# Exploring a minibinder against a DUF2087 protein

The target is a DUF2087 domain-containing protein from Brachybacterium.

Target sequence: MTASRDLSAPLGRARMLFSLLAVPKLRAGLAARLAGDATSAPSGPHEDPRVHGPLSRIDWLDEHGEVDLERLQETADVLALMRSDQAILEVPRLDGIPVKTEESREMSGRIARIVFERVGRERTLTEGELNAAIAMFARDTALVRRDAVDAGVLTRTSDGGAYRLADPA

Starting binder sequence: LREFLKSLSKKERKKYFKKFVKLFKKKAKEYGKKHGPISYIKFMNRIKLAEKYEKEDESVAIVLLELLFGFFFK

Predicted starting complex, target first:
């Protein structure tokens, strides 16, 4: 049983798996290790380093093909958690990983909607209130705020001092 | 929650703010037992953010309490 204190490790485990599957040589090496029969496996001690190196970093599969089911179940549980509103609290605040992709623009709109769903869809928040609310989910509060306005999810009041949902219904 | 807090005197709002923080810390601990200690720490950090703003800007702190309430008692 693990005393892991870092949910980013389970998420990184899932990300690494898909990255490995996307590369034909790594996918083939992974399949061979999973199929592992010590007498018939072509997993000699010094396979191609470009395949062996990445495969040796997998923390849920050993060189003999033994799978760490607890680590896989932990990863599945974390992925299931990510479907909930609480997952927003986990993912956007992950330390040390800036989110600066087109996907982060979609996330900015989602964050803004969740804020107003919780405080009230008819609410008007000052910029300070909105920034602090966004800070519960993301480090770059100004980016999230600007993206949400640019996307039409939020609108500024006529005096420019506050924000509301563009379509509160 | 906001309407309840707004109906109170400033002194009573500070009193109930502390009560809600204590409740949310208890809920974060229960959540951490179910979902792991990293989740507990992340919720505790967000509760600390609300405590910081209670000292700096009460209206902001109330918004943060509303968000925390929505996540624990939806």
């Amino acid at each position: 049983m693990t005393a892991s204190r870092d949910l980013s490790a389970p998420l990184g485990r899932a990300r690494m798996l898909f990255s490995l599957l996307a590369v034909p040589k790594l996918r083939a090496g992974l399949a061979a290790r999973l199929a592992g029969d010590a007498t018939s496996a072509p997993s000699g001690p010094h396979e191609d380093p470009r395949v062996h190196g990445p495969l040796s970093r997998i923390d849920w599969l050993d060189e003999h093909g033994e799978v760490d089911l607890e680590r896989l179940q932990e990863t599945a549980d974390v992925l299931a958690l990510m479907r909930s509103d609480q997952a927003i609290l986990e993912v956007p605040r992950l330390d040390g990983i800036p989110v600066k992709t087109e996907e982060s623009r979609e996330m900015s709109g989602r964050i803004a909607r969740i804020v107003f769903e919780r405080v009230g869809r008819e609410r008007t928040l000052t910029e300070g209130e909105l920034n602090a609310a966004i800070a519960m989910f993301a480090r770059d509060t100004a980016l999230v705020r600007r993206d949400a306005v640019d996307a039409g999810v939020l609108t500024r009041t006529s005096d420019g001092g506050a924000y509301r949902l563009a379509d509160p219904a | 929650l906001r309407e309840f807090l707004k109906s109170l005197s400033k002194k009573e709002r500070k009193k109930y703010f502390k009560k809600f923080v204590k409740l949310f810390k208890k809920k974060a601990k229960e959540y951490g037992k179910k979902h792991g200690p990293i989740s507990y720490i992340k919720f505790m950090n967000r509760i600390k953010l609300a405590e910081k703003y209670e000292k700096e800007d009460e209206s902001v702190a109330i918004v943060l309490l509303e968000l925390l309430f929505g996540f624990f008692f939806k």

Every structure and binding outcome described here is a computational prediction, not a measurement.

1. This mutant pairs R to Y at position 2 with E to D at position 66. The binder's R2 lies against the target's similarly charged R123, while E66 forms a salt bridge with that arginine and touches target V119. Does the pair raise predicted binding? Result: It doesn't; it lowers it. No reliable bound arrangement emerges. The shorter aspartate may miss the salt bridge, but neither replacement can be blamed alone.

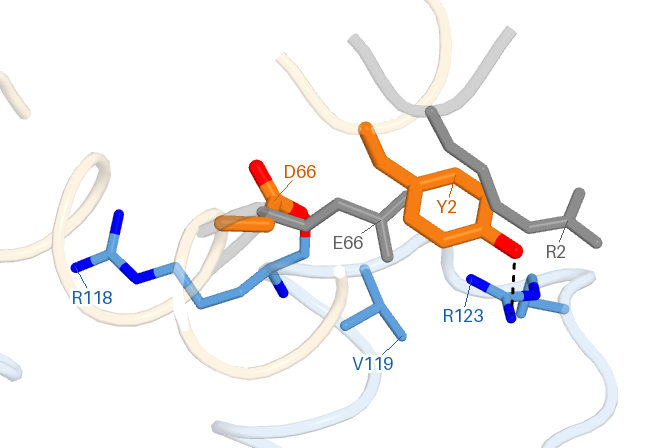
R to Y at position 2 and E to D at position 66, with old side chains gray, new ones orange, and target R118, V119 and R123 blue. The close-ups each come from a single predicted structure, whose polar contacts are dashed; only those that persist from model to model count as bonds in the text.

2. The binder's L67, on helix 4, nestles among target V115, R118, V119, A133 and M136. Would L to F at position 67 improve on the starting design? Result: No, it is a large predicted setback. The binder can no longer be placed with confidence, so crowding by the ring is only a guess.

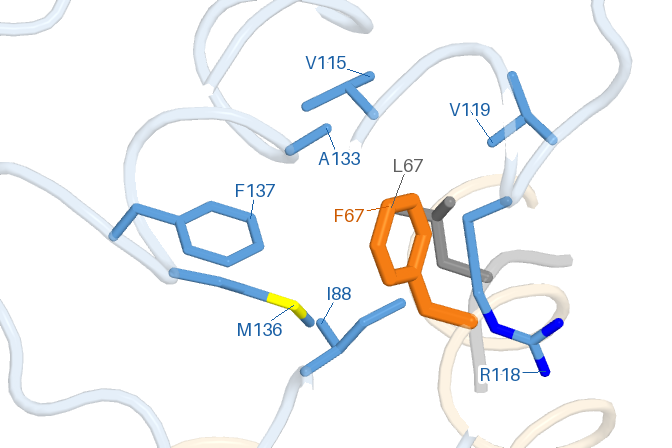
L to F at position 67, with target V115, R118, V119 and M136.

3. The binder's H35, on helix 2, has no consistent target partner, and L49, on helix 3, touches target A135. Do H to Y at position 35 and L to H at position 49 together weaken or strengthen the grip? Result: They strengthen the predicted grip, and both are carried forward. Y35 reaches target D77 and L81, while H49 hydrogen-bonds to the backbone of target A132 and rests against M136. The binder's F71 also picks up target I114. Either replacement, or both, could explain the gain.

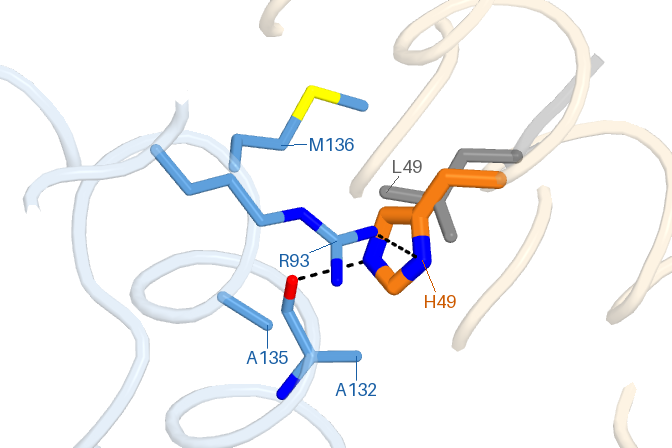
L to H at position 49, with target A132, A135 and M136.

4. In this new background, the binder's L67 touches target R118, A133 and M136. After L to F at position 67, does the binder hold on more or less tightly? Result: Less tightly, the prediction suggests. The ring meets target V115, R118, M136 and F137 but leaves A133, and the binder's R46 loses a hydrogen bond to the backbone of target L89. The added bulk may shift the surrounding interface.

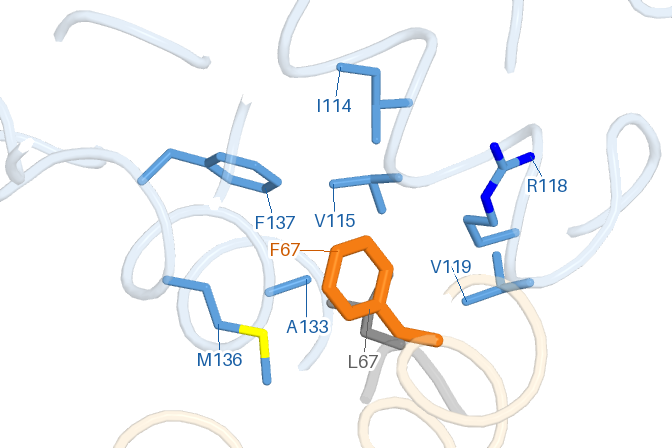
L to F at position 67, with target V115, A133, M136 and F137.

5. The binder's L64, on helix 4, sits against target A132, A133 and M136. Would binding suffer with L to Y at position 64? Result: Yes, predicted binding suffers badly. Tyrosine loses A133, the binder's H49 loses its hydrogen bond and its M136 contact, and F71 parts from target I114. This nonpolar patch probably has too little room for a large ring with a polar tip.

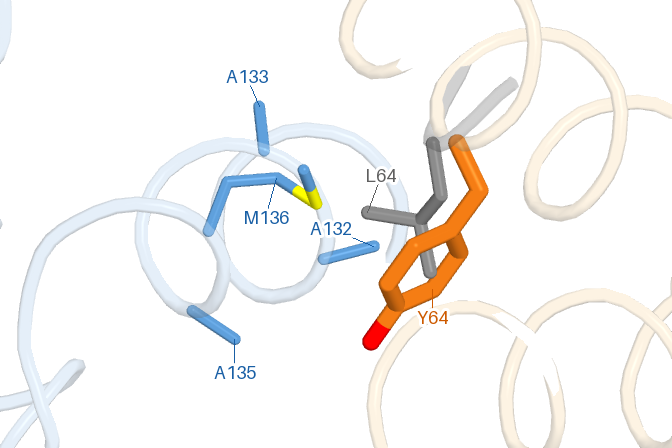
L to Y at position 64, with target A132, A133 and M136.

6. The binder's V60, on helix 4, leans on target E129. Does V to R at position 60 raise predicted binding? Result: It doesn't; it lowers it. Arginine touches target G128, E129 and A132 but forms no salt bridge. It may pay the cost of confining a long, charged side chain with little in return.

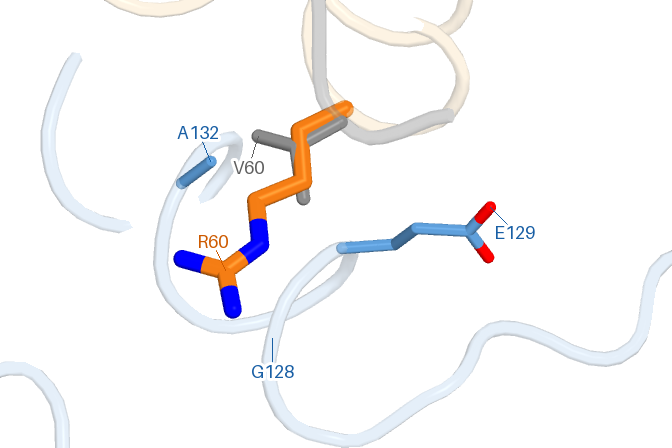
V to R at position 60, with target G128, E129 and A132.

7. The binder's K42, on helix 3, touches target E90 and P92 and hydrogen-bonds to the E90 backbone. Would K to R at position 42 improve on the best design so far? Result: No, it is predicted to be a sideways move, and lysine stays. Arginine makes the same contacts, suggesting that either long, positive side chain can do the job.

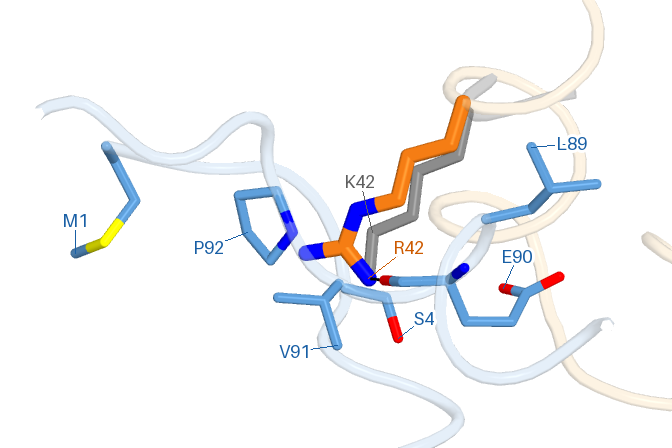
K to R at position 42, with target E90 and P92.

8. Next door, the binder's F43 lies against target L89 and E90. Does F to W at position 43 weaken or strengthen the grip? Result: It strengthens the modelled grip and joins the best design so far. Tryptophan rests on target L89, and the binder's R46 gains contact with target F137. The larger ring may help helix 3 settle against the target.

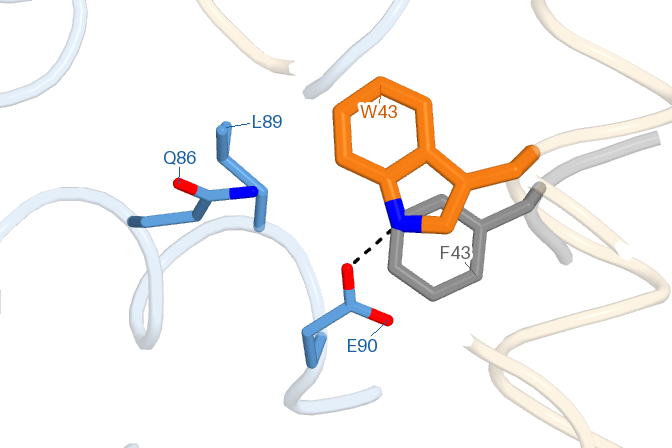
F to W at position 43, with target Q86, L89 and E90.

9. The binder's V63, on helix 4, contacts target L125 and E129. After V to T at position 63, is binding tighter or looser? Result: Apparently neither; predicted binding looks unchanged, so valine stays. Threonine adds a hydrogen bond to E129 but lets go of L125, while the binder's K42 gains contact with target E90. These gains and losses may cancel.

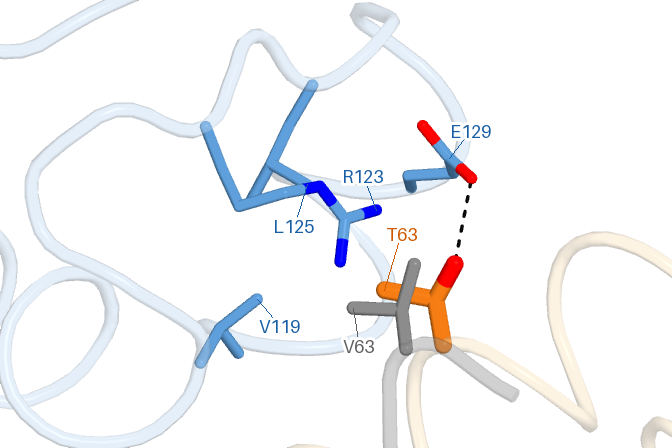
V to T at position 63, with target L125 and E129.

10. The binder's I38, on helix 3, makes no lasting contact with the target. Would binding suffer with I to V at position 38? Result: No, it is expected to hold steady, and isoleucine is retained. Valine finds no regular partner either, which probably explains why removing one carbon matters so little.

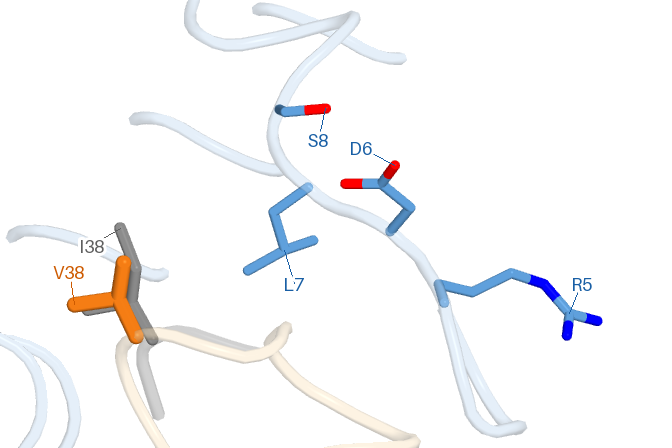
I to V at position 38, with target R5, D6, L7 and S8.

11. The binder's V63 still sits against target L125 and E129. Does V to Q at position 63 raise predicted binding? Result: It doesn't; it lowers it sharply. Glutamine touches target V119 and L125 and hydrogen-bonds to R123, but leaves E129. Since polar threonine is tolerated here, length or shape is a likelier problem than polarity alone.

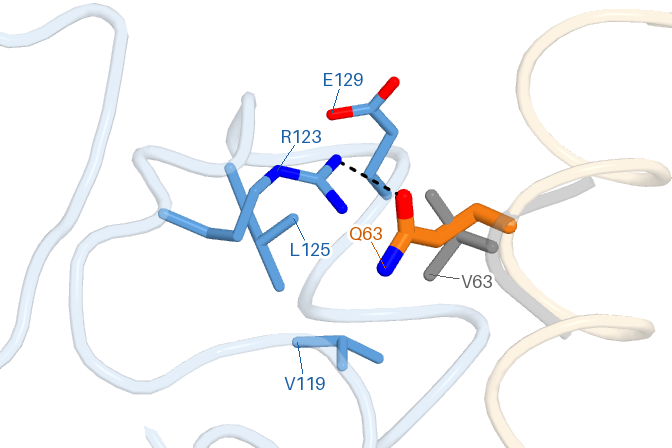
V to Q at position 63, with target V119, R123, L125 and E129.

12. The binder's Y31, on helix 2, rests on target Q86. Would Y to V at position 31 improve on the best design so far? Result: No, it is a predicted setback. Valine only grazes target E90. The binder's F24 gains target M136, but H49 loses its hydrogen bond and M136 contact, and V63 loses target L125. Tyrosine may help set the angle at which the binder docks.

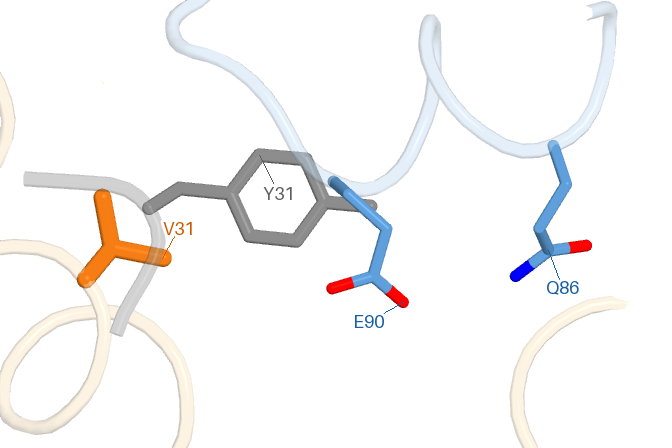
Y to V at position 31, with target Q86 and E90.

13. The binder's F71, on helix 4, touches target L89, I114, R118 and F137. Does F to M at position 71 weaken or strengthen the grip? Result: It strengthens the computed grip and is carried forward. Methionine keeps only R118 and F137, so the contacts alone don't explain the gain. A flexible chain may fit here with less strain than a rigid ring.

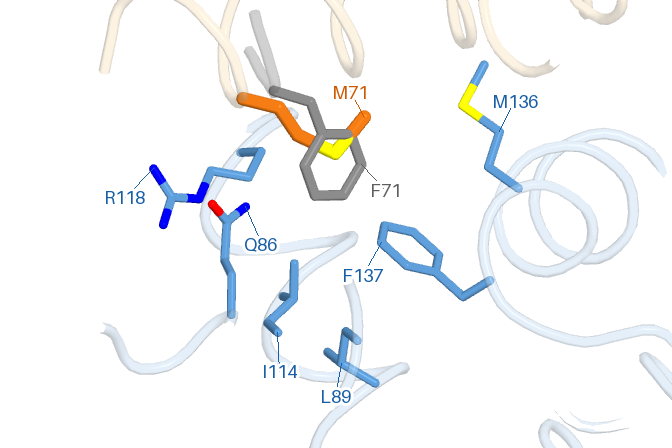
F to M at position 71, with target L89, I114, R118 and F137.

14. This mutant combines R to K at position 2 with L to F at position 67. The binder's R2 touches target R123, and L67 contacts target V115, R118, V119, A133 and M136. Does the mutant bind more or less tightly? Result: Far less tightly, by prediction. K2 stops resting on R123 but remains near its positive charge. F67 gains target I114 and F137 but loses A133, and the binder's M71 loses F137. The two effects cannot be separated, though the earlier single replacements make phenylalanine a suspect.

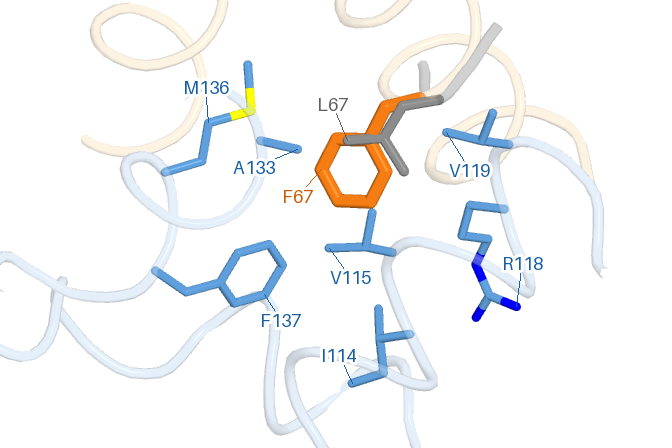
L to F at position 67, with target I114, A133, M136 and F137.

15. The binder's K74, in the terminal loop, hydrogen-bonds to the backbone of target R118. Would binding suffer with K to R at position 74? Result: No, predicted binding holds steady, and lysine stays. Arginine bonds to the backbone of target E117 instead, and the binder's R46 loses target F137. One backbone partner seems about as useful as the other.

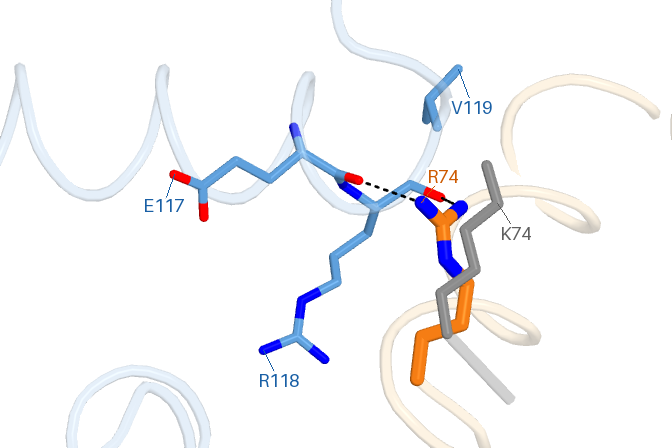
K to R at position 74, with target E117, R118 and V119.

The best design overall carries H to Y at position 35, F to W at position 43, L to H at position 49 and F to M at position 71. It is predicted to bind far better than the starting design, with a confidently modelled interface.

Final binder sequence: LREFLKSLSKKERKKYFKKFVKLFKKKAKEYGKKYGPISYIKWMNRIKHAEKYEKEDESVAIVLLELLFGMFFK

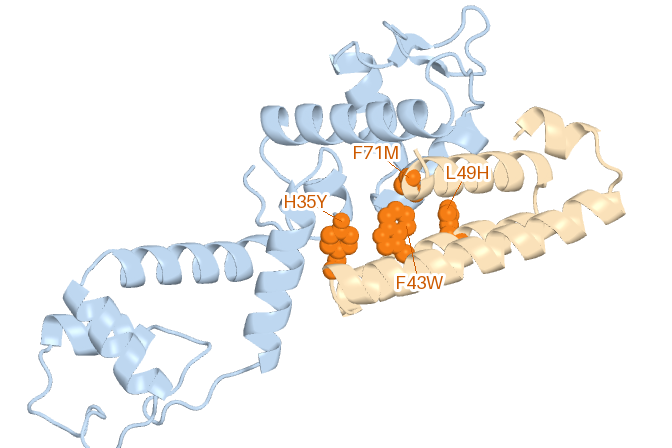
The final complex, with the target pale blue, the binder pale orange and side chains that differ from the start as orange spheres.

The predictions favor a binder that lays nonpolar, nonaromatic side chains from helix 4 against the target's V115, V119, A132, A133, M136 and F137. That means leucine at binder positions 64, 67 and 68 (the last never varied) and methionine at 71. Beside target E129, they favor compact residues: valine at 60, and valine or threonine at 63.

Around this core, they favor tryptophan at binder position 43, which hydrogen-bonds to target E90 in the final model, tyrosine over valine at 31, and Y35 together with H49. The binder's R46, H49 and K74 hydrogen-bond to the target's backbone, while S59 and E66 pair with target E129 and R123, respectively. Lysine and arginine serve about equally at 42 and 74.

The predictions disfavor tyrosine at 64, phenylalanine at 67, arginine at 60, glutamine at 63, and Y2 combined with D66. Several of these reach new target residues and still fare worse, which suggests that fit matters more on this surface than extra contacts.